# Reading a minibinder interface, side chain by side chain

A serine sits midway along one helix of our target, a small polar residue with nonpolar neighbors and charged side chains farther out. The target is 2-amino-4-hydroxy-6-hydroxymethyldihydropteridine pyrophosphokinase, a folate biosynthesis enzyme, here from Alphaproteobacteria. The binder is an 84-residue helical miniprotein. None of these designs has been made or assayed, so every structure and binding effect is a prediction.

Target sequence: MAEAVLSLGGNLGEPRATLARAVEVLCADAAVRLLARSSDYRTPPWGDTDQPAFVNLCILVDTSLSPHDLLARARSVETALGRDRVRERRWGPRTADIDIVSYGDAAGDVIIEDPDLVLPHPRAAERAFVLVPLAEIAPDHRLGGIAVRDLVARLDTSGITRLTSK

Starting binder: QRSEKERRAFLLLLVDFYDALLRRRRARRSGSGRHRALARLSNEELFARAKRKVEESRGQLSSETIKEILETMRDMLEEDEANQ

Predicted starting complex, target first:
């Protein structure tokens, strides 16, 4: 068994509902078990454009899947959500992004530098929209040897708002 | 409209199928004997397995939703072949 941190985000359609479905489907079998889920956060769009605000959240899971099989599961969930014809147009833009932030087992953190998968995620330590939700559920988690609470303290988190539970 | 139960079943069936497809792709690339049986499954065999799972859910899914699931699975197979 391993523990993994995943970051989920989206800004199209009804993102809170979409991400809730993503978590439910991602964790629907015994291979991926939800340990913790952050609140939803509203985050500003990158570059201060006319795009809708994003919703972001992090989860901590217990998993028997290898890092690549967990990535496959995440991509499968993204793809299935994009094919839900009731909620969006066929061939529409991606409604959710799911990233693996880190993956660790009893031997410690797993480091992967493959073309398709880099672990820990190379940019997570610089992203307030990842770190703020993660700090809610795992402030002592380390990325690159630095605790998430300390990484958050170094970043501009203005504009990020925790959303109330439904 | 698709009920929340029906939407959940729709998503779970597609995830299960796409997981199998991606794992087969990885098994074919790795050449590992450990996953040889998976690497050897044809598109027809993968689809037949998925179709049986869809049929097991027919009591909870409308005919239109079943048709959409199967069409989406065929699209996924075609996209995978194009990536070969």
């Amino acid at each position: 068994m391993a523990e993994a941190v995943l970051s989920l985000g989206g800004n199209l359609g009804e993102p809170r509902a979409t991400l809730a479905r993503a978590v439910e489907v991602l964790c629907a079998d015994a291979a991926v078990r939800l340990l913790a889920r952050s609140s939803d956060y509203r985050t500003p769009p990158w570059g201060d454009t006319d795009q809708p605000a994003f919703v972001n959240l992090c989860i901590l899971v217990d998993t028997s899947l290898s890092p690549h099989d967990l990535l496959a599961r995440a991509r499968s969930v993204e793809t299935a959500l994009g094919r839900d014809r009731v909620r969006e147009r066929r061939w529409g833009p991606r409604t959710a992004d799911i990233d693996i932030v880190s993956y660790g087992d009893a031997a410690g953190d797993v480091i992967i530098e493959d073309p398709d998968l880099v672990l820990p995620h190379p940019r997570a330590a610089e992203r307030a929209f990842v770190l703020v939700p993660l700090a809610e559920i795992a402030p002592d988690h380390r990325l690159g040897g630095i605790a998430v609470r300390d990484l958050v303290a170094r970043l501009d988190t203005s504009g990020i708002t925790r959303l109330t539970s439904k | 409209q698709r009920s929340e139960k029906e939407r959940r079943a729709f998503l779970l069936l597609l995830v299960d199928f796409y997981d199998a497809l991606l794992r087969r792709r990885r098994a074919r690339r790795s050449g590992s004997g450990r996953h040889r049986a998976l690497a050897r499954l044809s598109n027809e065999e993968l689809f037949a397995r998925a179709k049986r799972k869809v049929e097991e859910s027919r009591g909870q899914l409308s005919s239109e939703t079943i048709k959409e699931i199967l069409e989406t699975m065929r699209d996924m197979l075609e996209e995978d072949e194009a990536n070969q």

The serine is the target's S76. The binder's first helix runs across it, stretching from target R21 and D84 at one end to H68 and D69 at the other, while its fourth helix reaches target R83 and R85. Mutations always refer to the binder. Each variant is built on and compared with the reference, the best design so far, which is initially the starting binder.

## V15A

Problem: With V15A, in the middle of the first helix, would the binder be expected to hold the target more firmly?

Solution: No, far less firmly. In the reference, binder V15 nestles against target V25, S76 and V77. With alanine, the model finds no reliable way to place the binder. Losing two methyl groups probably leaves a gap in a snug, largely nonpolar spot. V15 stays.

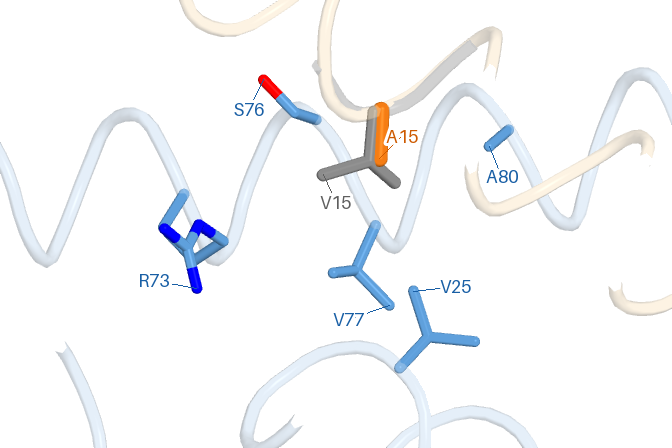
V15A laid onto the reference pose near target V25, S76 and V77, with the old side chain gray, the new one orange and target residues blue. Throughout, dashed lines are the polar contacts of just the one model drawn; the discussion ignores those that don't recur across predictions.

## Y18H

Problem: How does Y18H, one turn along the same helix, change predicted binding?

Solution: It boosts predicted binding greatly. Binder Y18 rests against target S76 and T79. Histidine keeps those contacts and adds a hydrogen bond to S76, although binder D19 loses a hydrogen bond to that serine and its salt bridge with target R73. A smaller ring with polar nitrogens plausibly suits these hydroxyl-bearing neighbors better. This variant becomes the reference.

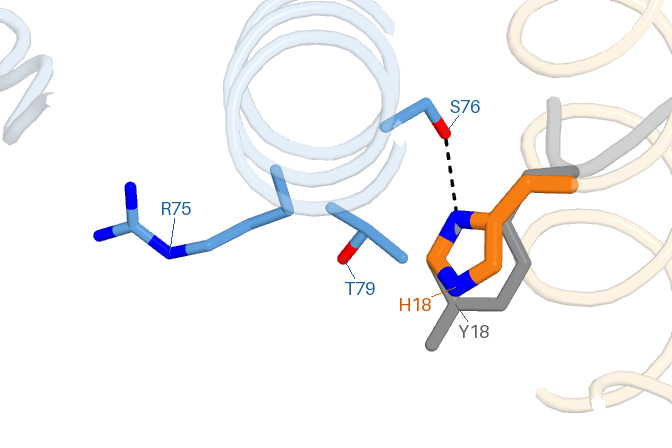
Y18H beside target R75, S76 and T79.

## L22E

Problem: Is the modelled interaction likely to be reinforced by L22E, farther along the first helix?

Solution: No, it is likely to be badly undermined. Binder L22 lies against target A72, and so does the glutamate. The contact survives, but an alanine offers a carboxylate nothing to make up for the water it sheds, which may explain the loss. L22 stays.

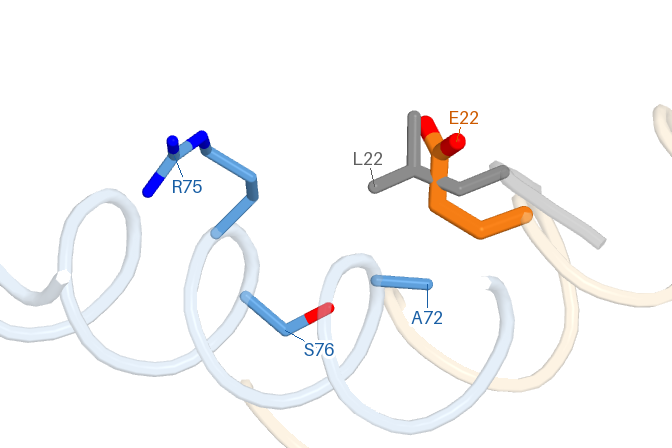
L22E with target A72, R75 and S76.

## Q1H

Problem: Would Q1H, at the binder's N-terminus, give a firmer predicted hold?

Solution: No, the predicted hold is about as firm as before. Neither glutamine nor histidine makes lasting contact with the target from this loose end, so the swap has little to act on. The reference keeps Q1.

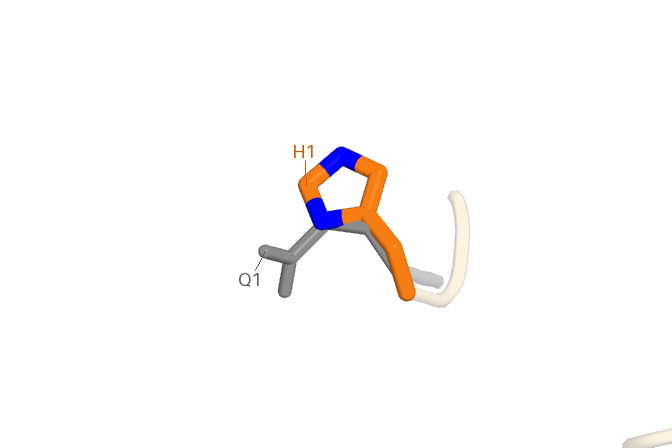
Q1H, with no target residue close enough to be drawn.

## R34K + E68Q

Problem: What do R34K, in a loop, and E68Q, in the fourth helix, do to predicted binding?

Solution: Together they boost it. Binder position 34 has no stable target contact as arginine or lysine. Binder E68 only grazes target R83, whereas Q68 hydrogen-bonds to its backbone, something an amide can do as a donor. Binder L14 also gains contact with target A80. Because the mutations arrive together, neither can claim the credit. Both enter the reference.

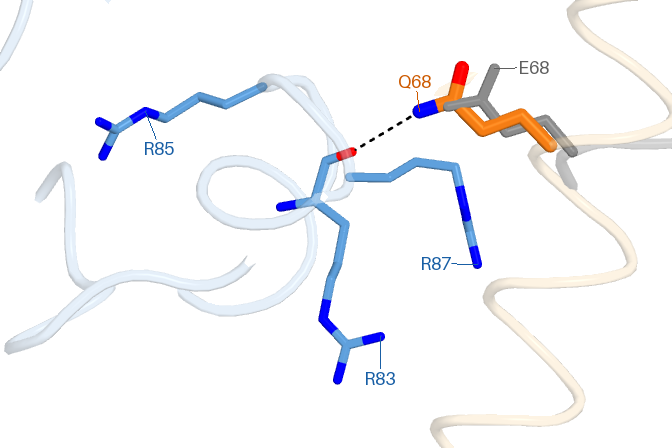
E68Q near target R83, R85 and R87.

## V15A

Problem: Is V15A likely to reinforce the modelled interaction now that the reference carries H18, K34 and Q68?

Solution: No, it is likely to undermine it severely. Binder V15 still meets target V25, S76 and V77, and the alanine variant again has no dependable placement. The changes elsewhere apparently cannot replace that packing, and the reference is unchanged.

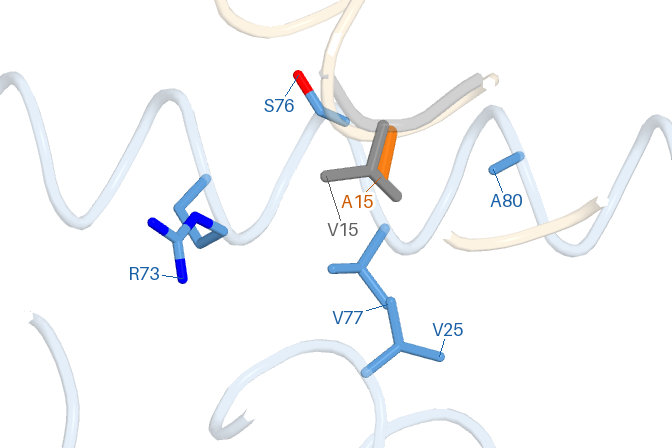
V15A laid onto the reference pose, facing target V25, S76 and V77.

## R23I

Problem: With R23I, late in the first helix, would the binder be expected to grip more firmly?

Solution: Yes, more firmly. Binder R23 touches target D69 and forms a salt bridge with it, while isoleucine keeps only the touch. Meanwhile, binder D19 recovers its salt bridge with target R73 and its hydrogen bond to S76, and gains a hydrogen bond to the R73 backbone.

An exposed salt bridge is often worth little because water competes for both partners. Here, giving one up may let the helix settle better around D19. I23 joins the reference.

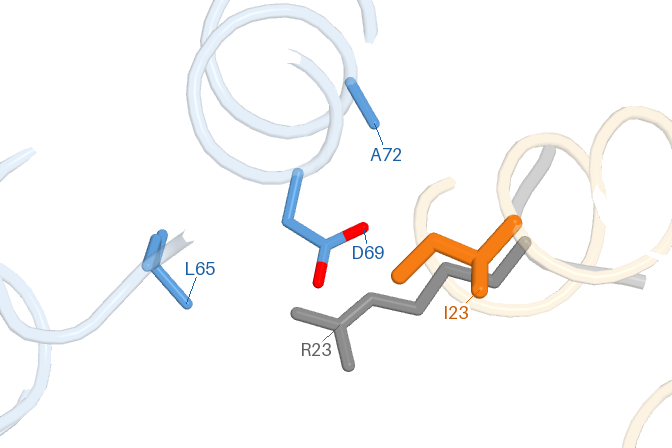
R23I near target L65, D69 and A72.

## Q68E

Problem: How does Q68E, which restores the fourth helix's original glutamate, affect predicted binding?

Solution: It leaves predicted binding about as is. By now binder Q68 merely brushes target R83, and glutamate makes no persistent contact. Binder D19 picks up some packing against target R73. The amide seems dispensable in this background, a reason for caution about crediting it with the earlier gain. The reference keeps Q68.

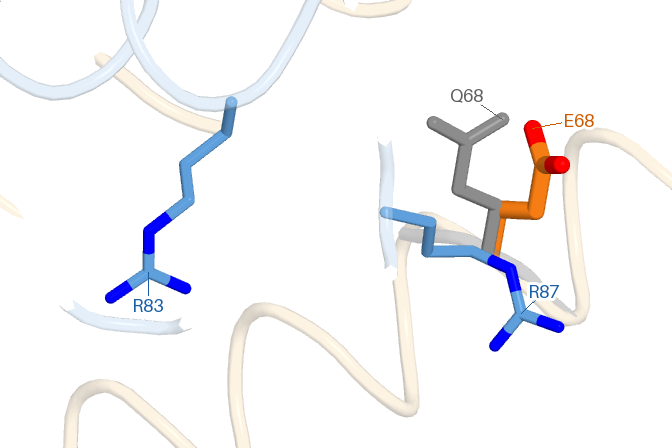
Q68E near target R83 and R87.

## V15A

Problem: With I23 in place, is the modelled interaction likely to be strengthened by V15A?

Solution: No, it is likely to be much weakened. The reference holds binder V15 against target V25, S76 and V77, and the model cannot confidently dock the alanine version. Even the restored hydrogen bonds of binder D19 appear unable to cover for the valine, which stays.

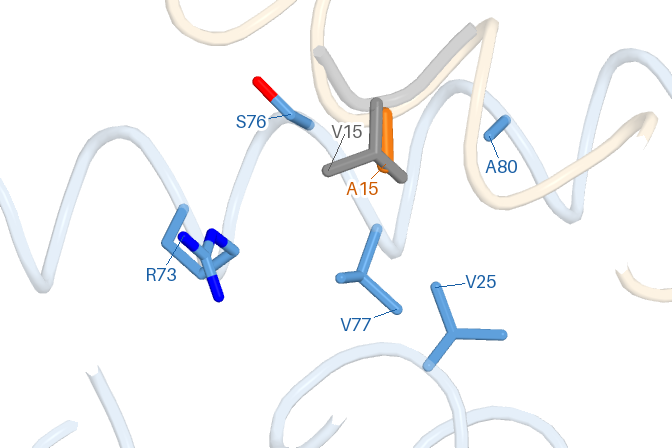
V15A laid onto the reference pose among target V25, S76, V77 and A80.

## L12V

Problem: Would L12V, in the first helix, tighten the predicted grip?

Solution: No, the predicted grip stays about the same. Binder L12 leans on target V25 and A28, which the shorter valine hardly reaches. This suggests that position 12 lies at the rim of the nonpolar patch, where lost packing costs little. L12 is retained.

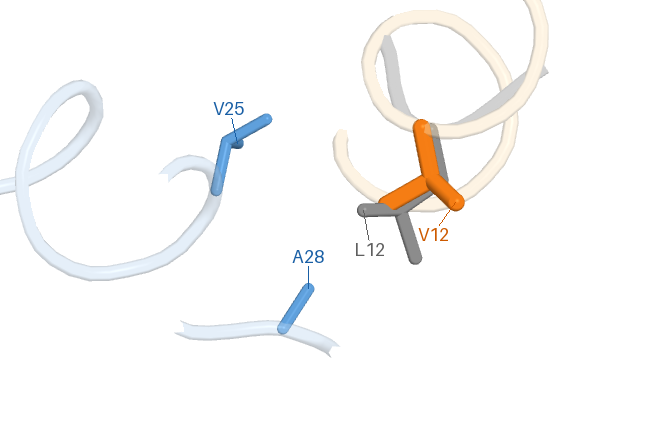
L12V opposite target V25 and A28.

## L22R

Problem: What happens to predicted binding with L22R, a positive charge in the first helix?

Solution: Predicted binding erodes sharply. Arginine still touches target A72, as leucine does, but binder D19 loses its hydrogen bond to the target R73 backbone and binder R26 loses its salt bridge with target D116. Since glutamate also fares badly here, the simplest inference is that this spot wants a nonpolar side chain and tolerates neither charge. L22 stays.

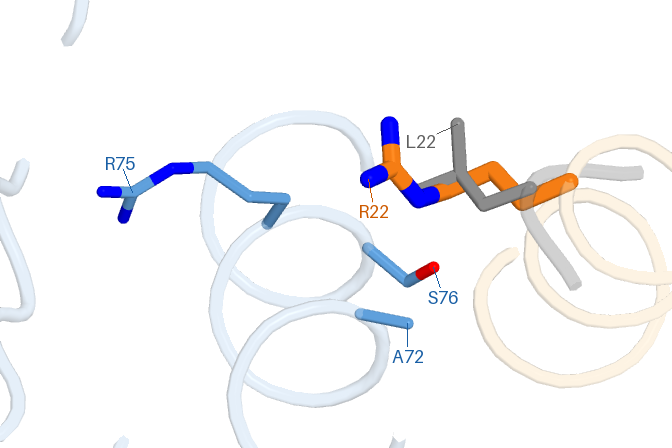
L22R beside target A72, R75 and S76.

## V15A + R36A

Problem: Is the modelled interaction likely to be reinforced by V15A together with R36A, in the second helix?

Solution: No, it is likely to be heavily undermined. In the reference, binder V15 contacts target V25, S76 and V77, while binder R36 has no regular partner on the target. The double mutant yields no trustworthy complex. V15A does that alone, so it is sufficient to explain the result, and the effect of R36A remains unknown. Neither is kept.

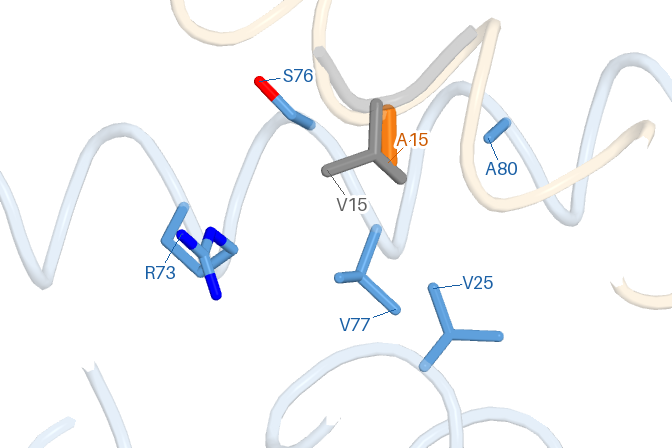
V15A from the double mutant, laid onto the reference pose near target V25, S76 and V77.

## R26H

Problem: With R26H, toward the end of the first helix, would the predicted hold be firmer?

Solution: No, it would be far weaker. Binder R26 lies against target H68, hydrogen-bonds to it, and forms salt bridges with target D114 and D116. With histidine, the binder's position becomes uncertain. Histidine is shorter and mostly uncharged at neutral pH, so it probably cannot engage those aspartates as arginine does. R26 stays.

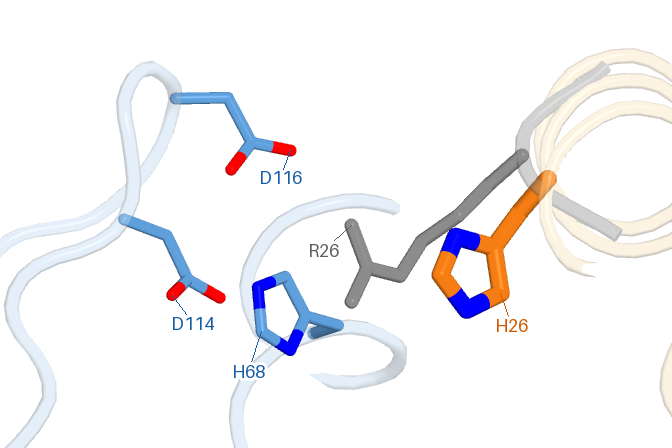
R26H laid onto the reference pose near target H68, D114 and D116.

## L11E

Problem: How does L11E, early in the first helix, alter predicted binding?

Solution: It erodes predicted binding. Binder L11 fits among target R21, V25, A80, L81 and D84. Glutamate keeps contact with L81 and forms a salt bridge with R21, but gives up the other packing and brings its negative charge close to D84. Binder D19 gains packing against target R73. The new salt bridge seems too little to pay for the repulsion and lost nonpolar contact. L11 stays.

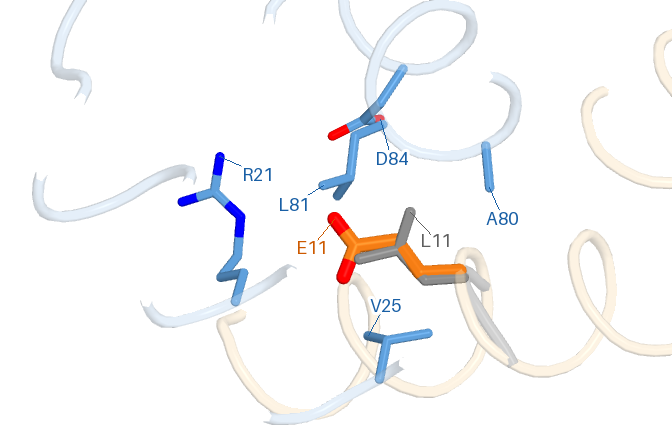
L11E surrounded by target R21, V25, A80, L81 and D84.

## E4D + Q68E

Problem: Are E4D and Q68E, in the first and fourth helices, likely to reinforce the modelled interaction?

Solution: No, they likely leave it about as is. Binder D4 preserves the salt bridge that E4 makes with target R21, and binder position 68 only skims target R83 either way. Elsewhere in the binder, D19 gains packing on target R73, R7 loses packing on target R21, and R26 loses its bridge to target D116. The shorter acid appears adequate, but neither mutation is carried forward.

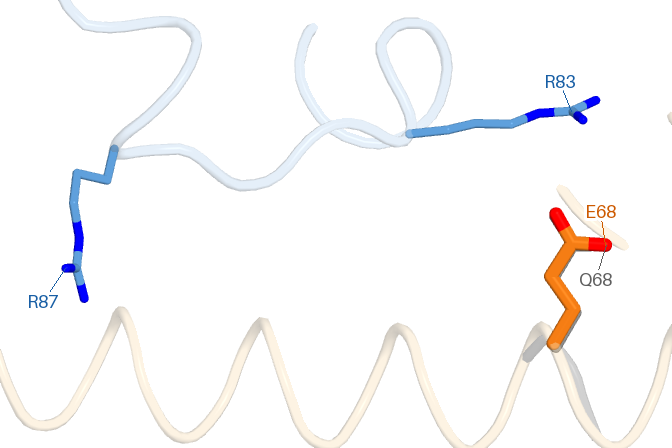
Q68E from the double mutant, near target R83 and R87.

## F10M

Problem: Would F10M, in the first helix, be expected to make the binder hold on more firmly?

Solution: No, about as firmly as before. Phenylalanine and methionine both rest against target D84, so the aromatic ring seems unnecessary. Binder L12 loses contact with target A28 and binder R26 loses its bridge to target D116, with no clear cost. F10 is retained.

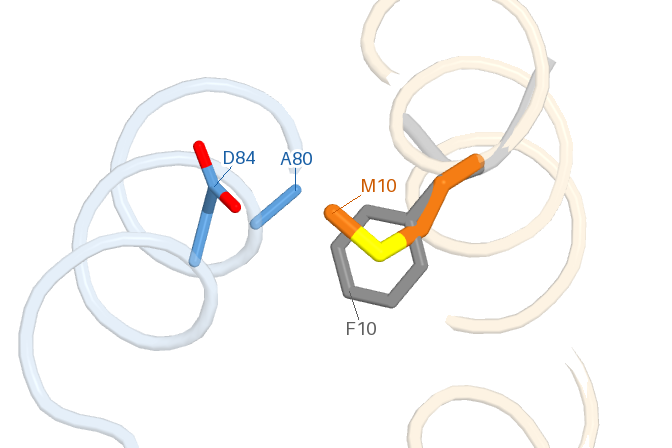
F10M near target A80 and D84.

## What this target wants

The best design carries Y18H + R23I + R34K + E68Q. It is predicted to bind far better than the starting binder, with a confidently modelled interface.

Final binder: QRSEKERRAFLLLLVDFHDALLIRRRARRSGSGKHRALARLSNEELFARAKRKVEESRGQLSSETIKQILETMRDMLEEDEANQ

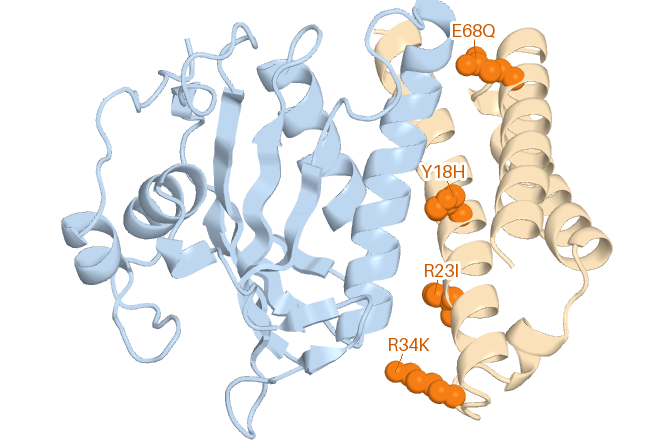
The final complex, with the target pale blue, the binder pale orange and side chains that differ from the start as orange spheres.

The predictions favor a first helix with well-fitted nonpolar side chains: V15 against target V25, S76 and V77, L11 against target V25, A80 and L81, and L22 against target A72. They disfavor alanine at binder position 15, glutamate at 11 and either tested charge at 22.

Among the polar contacts, they favor histidine over tyrosine at binder position 18, where it hydrogen-bonds to target S76 while binder D19 engages S76 and R73. Position 26 prefers arginine to histidine, apparently for its long, charged reach toward target H68, D114 and D116. Binder positions 1, 4, 10, 12 and 68 tolerate the substitutions tried.

A salt bridge alone is a poor guide: isoleucine is favored over arginine at binder position 23 despite losing one, and glutamate is disfavored at 11 despite gaining one. The predictions favor keeping the nonpolar center filled and placing polar groups where the target offers partners without disturbing that fit.